# A nanobody on the strands and loops of a DUF35 protein

The surface this nanobody covered was made mostly of beta strands, with a short proline-containing loop alongside. Exposed leucine and proline side chains lay there among acidic residues and arginines, so oily and charged patches were close neighbours. The target was a DUF35 domain-containing protein from Mycobacteriales, and the sequence used may be just one domain of it.

Target sequence: MNPPFDPTVLRIEGETVVLRGSECIGCTALLFPARAVCARCGEQTRDCLLPTTGVVRTWCGMSIPLPGVASPANIARVELAPSLIVQGVLDGEADIGDRVVLVPTLIAAGQEAYTGYGFTRSDHE

Starting nanobody: DVQLVESGGGLVQPGGSLRLSCAASESISSIGSMAWYRQGPGEQRELVAVIFGGGILEYADSVKGRFTISRDNAKNMVYLLMSNLRPEDTAVYYCNRDLDEPWGQGTQVTVSS

Predicted structure:
């Protein structure tokens, strides 16, 4: 698997990926991207893993290529935890309310390739 | 820093059960996610299960339905209940609150007929 596009943002775990973020030591809120101080309660945070499944809250389809993104592409905003929304490429189809799981993606940057993240619909659960 | 000590490993036959324990030196109610990892012979360490502070549980596909992670904040303990064990589950099991934290010595689980 290609190296992560940013090892401070995601880590490869076997054949999947996990996002790195922060968890507040005071209120336990999960934050992405990682932050040193919790904006909600002002306490310090610790680096942590974020959940890898979530619920689609919105999405849109894109027919026109964006730099670095294969066309056509769907982009989803996924709630991984209460008030934790993460945007990523949607692999395949999903509707608002569907459960999705984090998956590795290919990011092409010139002649280099990196592993990014996206989402795909979970098998029925 | 919080010290984490794994225990509860052993030799078990296929189909058997074990409960692993992770004892923390300080209160874990204010600590972020807690996770179990394992490293099999000649393999890279892999994530097995995670419990987040908000109670969200996640499992590797290879252990879903067979393993259960839980925590007892009053006892500063995190557990991994392993059932229906297979030879492929043979590994040293580690608990950790962050991928970059120093690793403990782990606890050996061996599943052999």
């Amino acid at each position: 698997m290609n190296p992560p596009f940013d090892p401070t943002v995601l880590r490869i775990e076997g054949e999947t990926v996990v996002l790195r973020g922060s968890e507040c030591i005071g209120c336990t809120a999960l934050l992405f991207p990682a932050r040193a101080v919790c904006a909600r309660c002002g306490e310090q945070t610790r680096d942590c893993l974020l959940p890898t499944t979530g619920v689609v809250r919105t999405w849109c389809g894109m027919s026109i290529p964006l730099p670095g993104v294969a066309s056509p592409a769907n982009i989803a905003r996924v709630e991984l935890a209460p008030s934790l929304i993460v945007q990523g490429v949607l692999d395949g189809e999903a509707d608002i309310g569907d459960r999705v799981v984090l998956v590795p993606t290919l990011i092409a940057a010139g002649q280099e390739a990196y592993t990014g993240y996206g989402f795909t619909r979970s098998d029925h659960e | 820093d919080v010290q984490l000590v794994e225990s509860g490993g052993g030799l078990v036959q296929p189909g058997g059960s074990l409960r692993l324990s992770c004892a923390a030196s300080e209160s874990i109610s204010s600590i972020g996610s807690m996770a179990w990892y394992r490293q099999g012979p000649g393999e890279q360490r892999e994530l097995v299960a995670v419990i987040f502070g908000g109670g969200i549980l996640e499992y590797a596909d290879s252990v879903k339905g067979r393993f259960t992670i839980s925590r007892d904040n009053a006892k500063n303990m995190v557990y991994l209940l392993m059932s229906n064990l297979r030879p492929e589950d043979t590994a040293v099991y580690y608990c950790n609150r962050d991928l970059d934290e120093p690793w403990g010595q782990g606890t050996q689980v061996t599943v052999s007929s």

Every structure and outcome here was computed, with each effect derived by comparing predicted complexes, and nothing was measured. Residues are numbered sequentially along each chain, without an antibody numbering scheme.

In the starting model, the binder's CDR2 loop lay over the target's Leu49, Leu50, Pro51 and Thr52. In CDR3, the binder's Leu99 rested against the target's Arg11 and Leu49, while its Asp100 formed salt bridges with the target's Arg11 and Arg20. Each trial added mutations to the working design, the best sequence up to that point, and was judged against it.

## CDR1 and its neighbouring loops

Introduced into the starting nanobody, p.Ser33Trp + p.Ile56Glu produced a large loss in predicted binding. The binder's Ser33 had only grazed the target's Glu23, Cys48 and Leu49, while its Ile56 had rested on the target's Pro51 and Ala81. The variant could not be placed reliably on the target. Tryptophan may have been too bulky, or glutamate too polar for a nonpolar patch, but the trial could not separate the two.

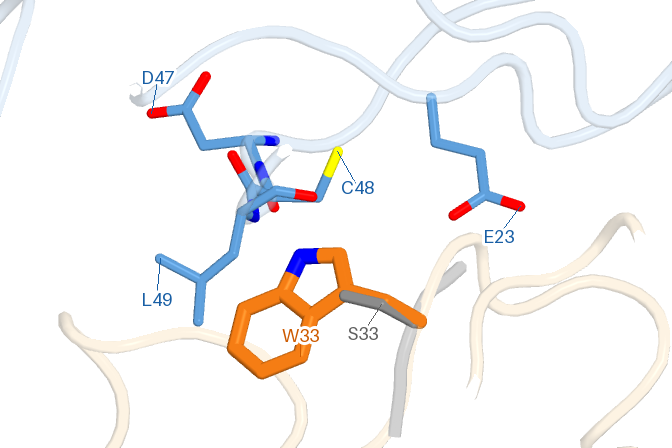
The p.Ser33Trp variant laid onto the earlier pose, with the old side chain in gray, the new one in orange and the target's Glu23, Asp47, Cys48 and Leu49 in blue. In every panel, a dashed line is a polar contact in that particular model; the text follows the consensus of the predictions, so the two can differ.

With p.Ile31Asn, the binder was predicted to hold the target about as tightly as the working design did. The isoleucine had brushed the target's Glu23, and the asparagine brushed its Thr28 instead. Neither side chain seemed to contribute much, and the isoleucine stayed.

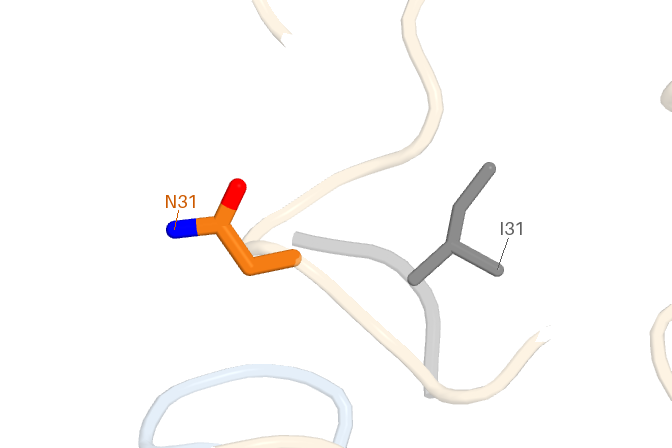
The p.Ile31Asn site, with the old binder laid onto the new pose and no target residue near enough to draw.

For the variant p.Ser33Thr + p.Leu99Phe, predicted affinity was lower than for the working design. Both mutations enlarged a side chain, one beside the target's Glu23 and Cys48, the other against its Arg11 and Leu49. No dependable pose emerged, so there were no new contacts to explain the loss or assign it to either mutation.

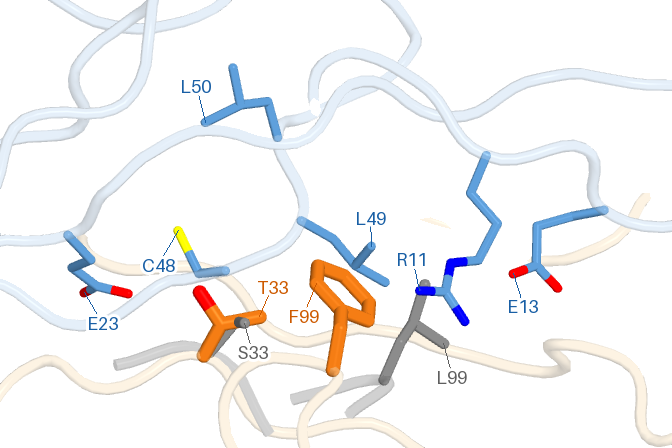
The p.Ser33Thr + p.Leu99Phe variant laid onto the earlier pose, near the target's Arg11, Glu13, Glu23, Cys48, Leu49 and Leu50.

Adding p.Ile31Phe + p.Glu58Phe led to a large drop in modelled binding, and the nanobody's position became uncertain. The binder's Glu58 had leaned on the target's Pro51 and Thr52, hydrogen bonding to the Thr52 side chain and to the backbone of the target's Thr52 and Thr53. Phenylalanine cannot make those bonds, which offers a likely explanation, although the new ring at binder position 31 may also have mattered.

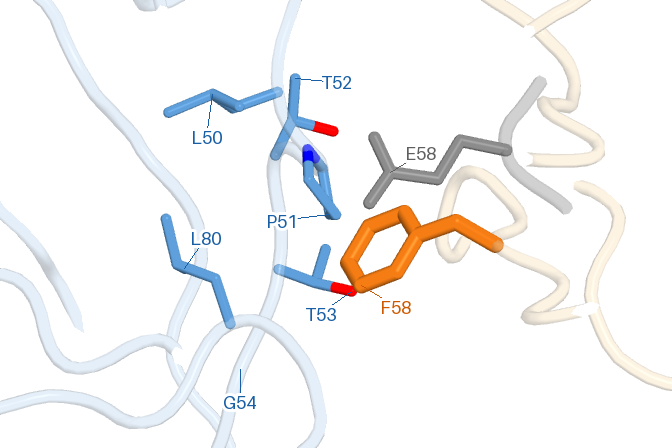
The p.Glu58Phe site beside the target's Leu50, Pro51, Thr52 and Thr53.

The binder carrying p.Gly32Glu was expected to bind far more loosely. Its Gly32 had been in slight contact with the target's Glu23, and the mutant had no trustworthy pose. One acid next to another could repel it, and replacing glycine could also have strained the CDR1 backbone.

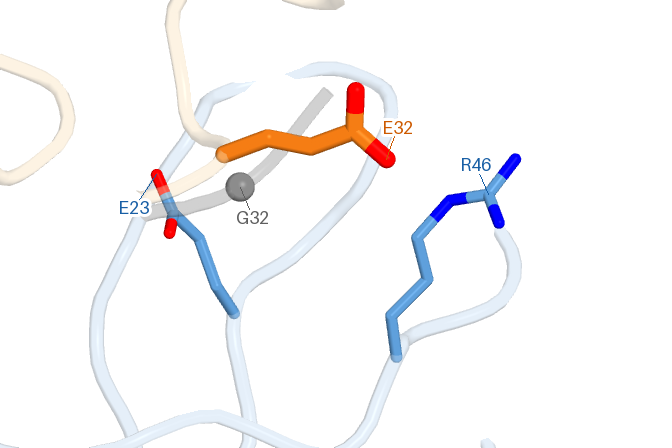
The p.Gly32Glu variant laid onto the earlier pose, near the target's Glu23 and Arg46.

Predicted affinity for p.Gly53Asp was lower than that of the working design. This CDR2 glycine had also skimmed the target's Glu23, and again the variant had no settled placement. The same inference applied: a negative charge, or simply a side chain, seemed unwelcome so close to that glutamate.

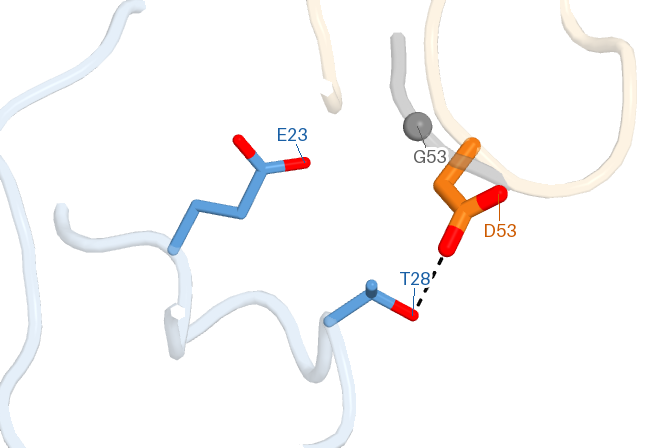
The p.Gly53Asp site with the target's Glu23 and Thr28.

Introduced together, p.Gly32Ala + p.Leu99Phe caused a large predicted loss in binding, with no reliable pose. Alanine added only a methyl group near the target's Glu23, while phenylalanine replaced the leucine that had met its Arg11 and Leu49. The result was consistent with binder position 32 needing glycine, but the CDR3 mutation could equally have been responsible.

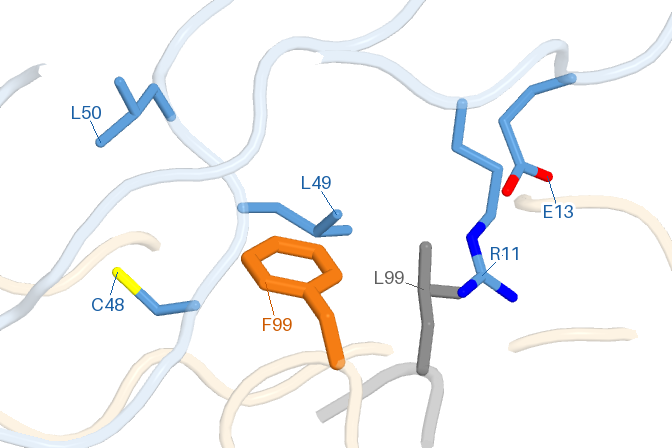
The p.Leu99Phe site in the double variant, laid onto the earlier pose near the target's Arg11, Glu13, Cys48, Leu49 and Leu50.

## The CDR2 tip and the strand through the target's Cys48

With p.Gly54Asn, the nanobody was predicted to bind more tightly. The glycine had made no consistent contact, whereas the asparagine lightly touched the target's Glu23, Thr28, Leu30, Ala81 and Pro82. Such faint contacts explained little by themselves. Asparagine suits many tight turns and may have helped the binder settle, since its Ser33 now formed hydrogen bonds to the target's Glu23. This variant became the working design.

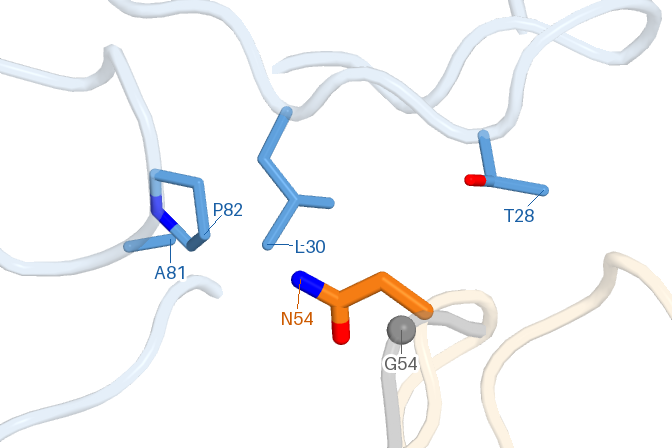
The p.Gly54Asn site among the target's Thr28, Leu30, Ala81 and Pro82.

The variant p.Ser33Thr + p.Asp98Pro had much higher predicted affinity than the working design. Threonine kept the serine's hydrogen bonds to the target's Glu23, including the backbone one, and added contact with its Cys48. The binder's Asp98 had pressed against the target's Asp47, an awkward pairing of like charges, whereas proline lay against the target's Leu49.

Nearby, the binder's Arg97 came to rest on the target's Arg46, and its Leu99 gained contact with the target's Asp47 and Cys48. The salt bridge from binder Asp100 to target Arg20 was lost. Relief of repulsion, a stiffer CDR3 and closer packing could all have contributed, so neither mutation could take sole credit. Both were carried forward.

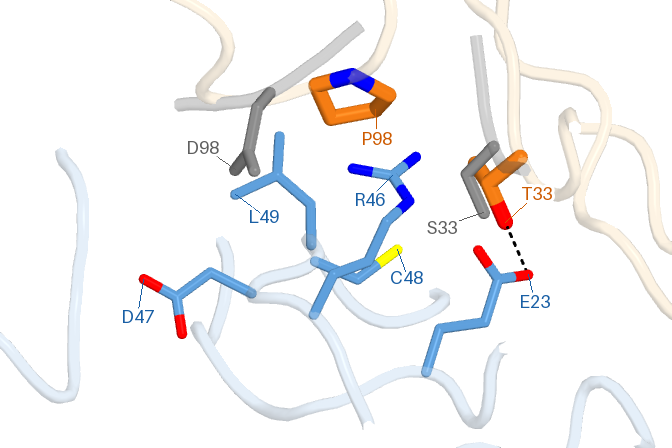
The p.Ser33Thr + p.Asp98Pro sites along the target's Glu23, Arg46, Asp47, Cys48 and Leu49.

## The patch at the target's Pro51 and Ala81

In this new working design, p.Ile56Val + p.Asp100Pro produced a large loss in computed binding. Valine, one carbon shorter than isoleucine, no longer held contact with the target's Pro51 and Ala81. Binder position 100 had no lasting contact as either aspartate or proline, but the neighbouring Leu99 came away from the target's Arg11. The proline may have distorted CDR3, adding to any cost of the shorter side chain in CDR2.

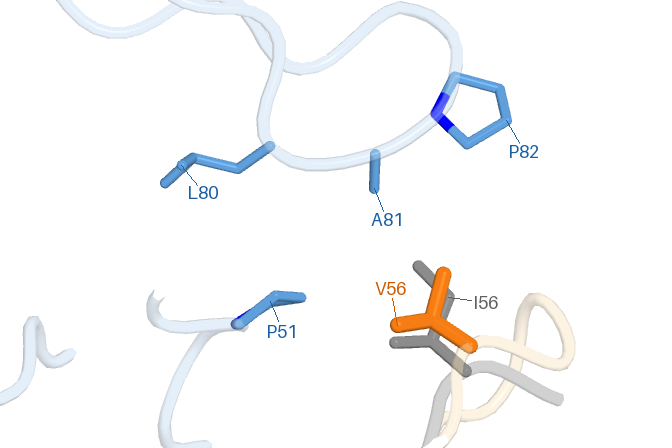
The p.Ile56Val site facing the target's Pro51, Leu80, Ala81 and Pro82.

The single mutation p.Ile56Thr was predicted to loosen binding. Like valine, threonine fell out of steady contact with the target's Pro51 and Ala81. With nothing else mutated, this trial showed that the isoleucine mattered in the model, probably because it had both the reach and the nonpolar character to cover that patch.

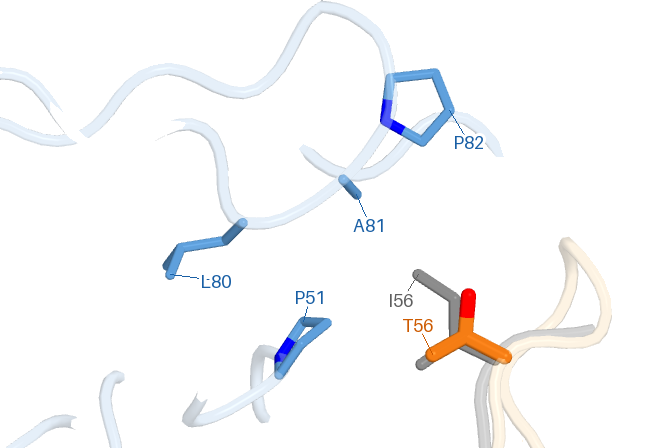
The p.Ile56Thr site facing the target's Pro51, Leu80, Ala81 and Pro82.

## Both sides of the target's Cys48 and Leu49

Modelled affinity for p.Phe52Leu + p.Leu99Ile was far below that of the working design. The binder's Phe52 had covered the target's Leu50 and Pro51, and its Leu99 had nestled among the target's Arg11, Arg20, Asp47, Cys48 and Leu49. The variant could not be positioned with confidence. Both replacements were still hydrophobic, so shape probably mattered at one site or both: leucine lacks the broad ring, and isoleucine branches closer to the backbone.

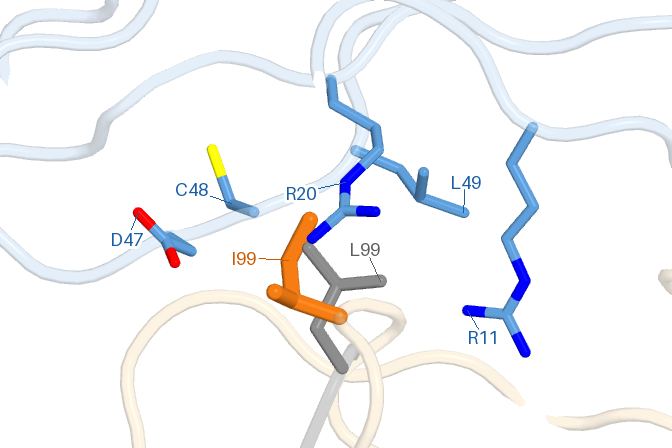
The p.Leu99Ile site with the target's Arg11, Arg20, Asp47, Cys48 and Leu49.

Introducing p.Leu99Arg brought a large fall in predicted binding. Of the leucine's partners on the target, arginine kept only Asp47. That acid might seem to invite a positive charge, but the target's Arg11 and Arg20 bordered the same site. Repulsion from them and the loss of nonpolar packing were both plausible causes.

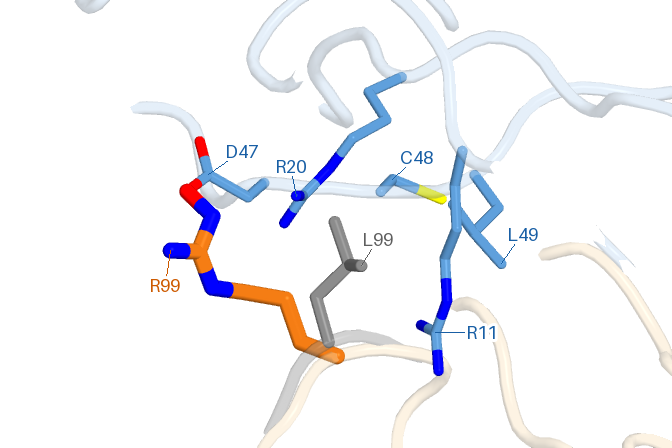
The p.Leu99Arg site with the target's Arg11, Arg20, Asp47, Cys48 and Leu49.

With p.Thr33Gly, the binder was expected to hold the target much more loosely. The backbone hydrogen bond to the target's Glu23 survived, but the side-chain bond and the contact with its Cys48 disappeared. Threonine's hydroxyl and methyl groups appeared well matched to this half-polar spot, and glycine may also have made the loop too flexible.

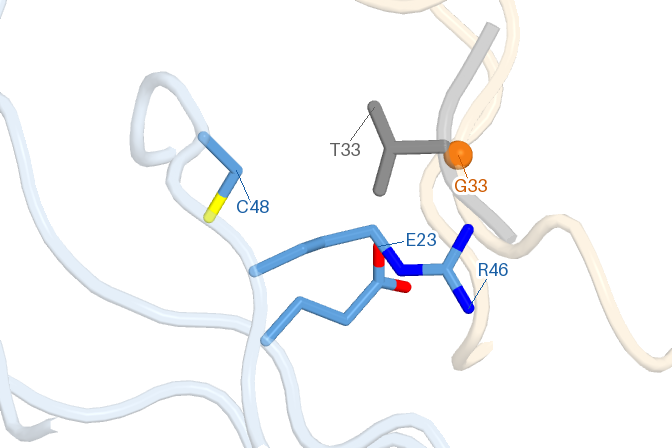
The p.Thr33Gly site near the target's Glu23, Arg46 and Cys48.

The variant p.Leu99Phe had higher predicted affinity than the working design. The ring met the same target residues as the leucine: Arg11, Arg20, Asp47, Cys48 and Leu49. It probably filled the site more fully, and aromatic faces pair well with arginines. Elsewhere, the binder's framework Leu47 gained contact and a backbone hydrogen bond with the target's Glu13, and its Phe52 reached the target's Leu30. The mutation was kept.

Phe99 had appeared earlier in variants predicted to bind less well, once together with Thr33. That pair now sat alongside Asn54 and Pro98, suggesting that its value depended on how the surrounding loops were arranged.

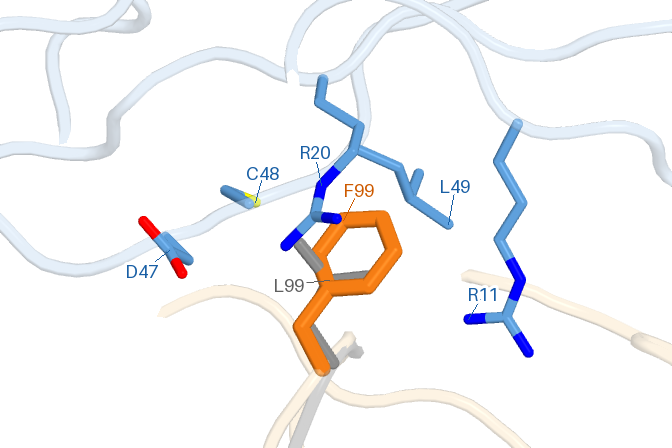
The p.Leu99Phe site with the target's Arg11, Arg20, Asp47, Cys48 and Leu49.

Introduced into that design, p.Phe99Ser produced a large loss in modelled binding. Serine merely grazed the target's Asp47, leaving the rest of the site uncovered. The binder's Leu47 also parted from the target's Glu13, and its Phe52 from the target's Leu49. The ring seemed to have steadied the interface well beyond its own neighbours.

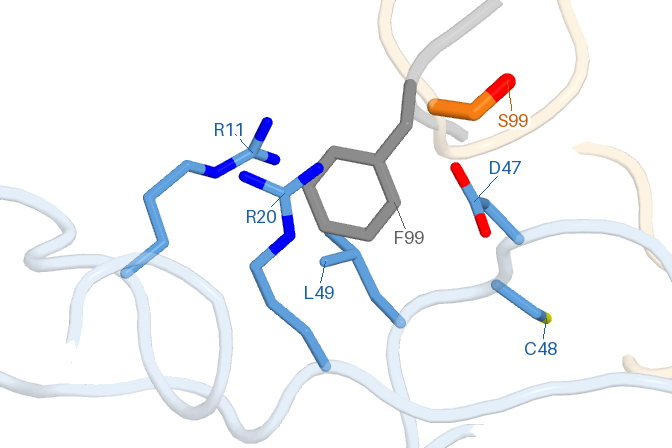
The p.Phe99Ser site with the target's Arg11, Arg20, Asp47, Cys48 and Leu49.

With p.Val50Phe, the nanobody was predicted to bind far more loosely. Both valine and phenylalanine lay against the target's Leu49. However, the binder's Phe52 lost its own contact with that leucine, and its Leu47 lost both the contact and the hydrogen bond with the target's Glu13. The larger ring probably acted as a wedge where valine had already fitted.

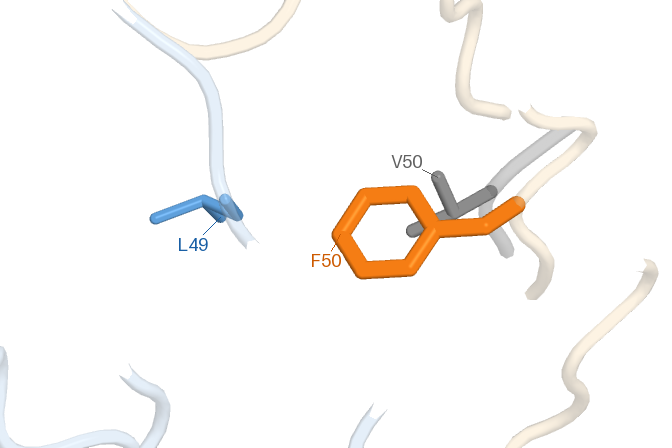
The p.Val50Phe site against the target's Leu49.

## The whole interface

The best design overall was p.Ser33Thr + p.Gly54Asn + p.Asp98Pro + p.Leu99Phe. Its predicted binding was far stronger than that of the starting nanobody, and its interface was modelled with confidence.

Final nanobody: DVQLVESGGGLVQPGGSLRLSCAASESISSIGTMAWYRQGPGEQRELVAVIFGNGILEYADSVKGRFTISRDNAKNMVYLLMSNLRPEDTAVYYCNRPFDEPWGQGTQVTVSS

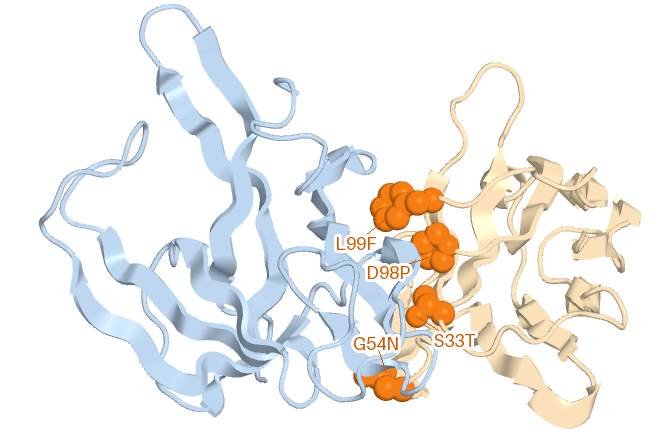
The final complex, with the target in pale blue, the binder in pale orange and the side chains that differ from the start as orange spheres.

The predictions favored a binder that surrounded the target's Leu49 with well-fitted nonpolar side chains: the binder's Leu47, Val50, Phe52, Pro98 and Phe99. Binder position 99 did best with an aromatic ring reaching the target's Arg11 and Arg20, at least once Thr33, Asn54 and Pro98 were present. Position 50 suited a small hydrophobic residue, and position 56 suited isoleucine's reach to the target's Pro51 and Ala81.

Polar anchors flanked this core. The binder's Thr33 hydrogen bonded to the target's Glu23 while touching its Cys48, and the binder's Glu58 bonded to the target's Thr52 and Thr53, although Glu58 was never tested alone. Asparagine was preferred to glycine at binder position 54, despite making little direct contact.

The predictions argued against acids at binder positions 32 and 53 near the target's Glu23, and possibly at position 98 near its Asp47. They also disfavored arginine or serine at binder position 99, glycine at 33, shorter side chains at 56 and a bulky ring at 50.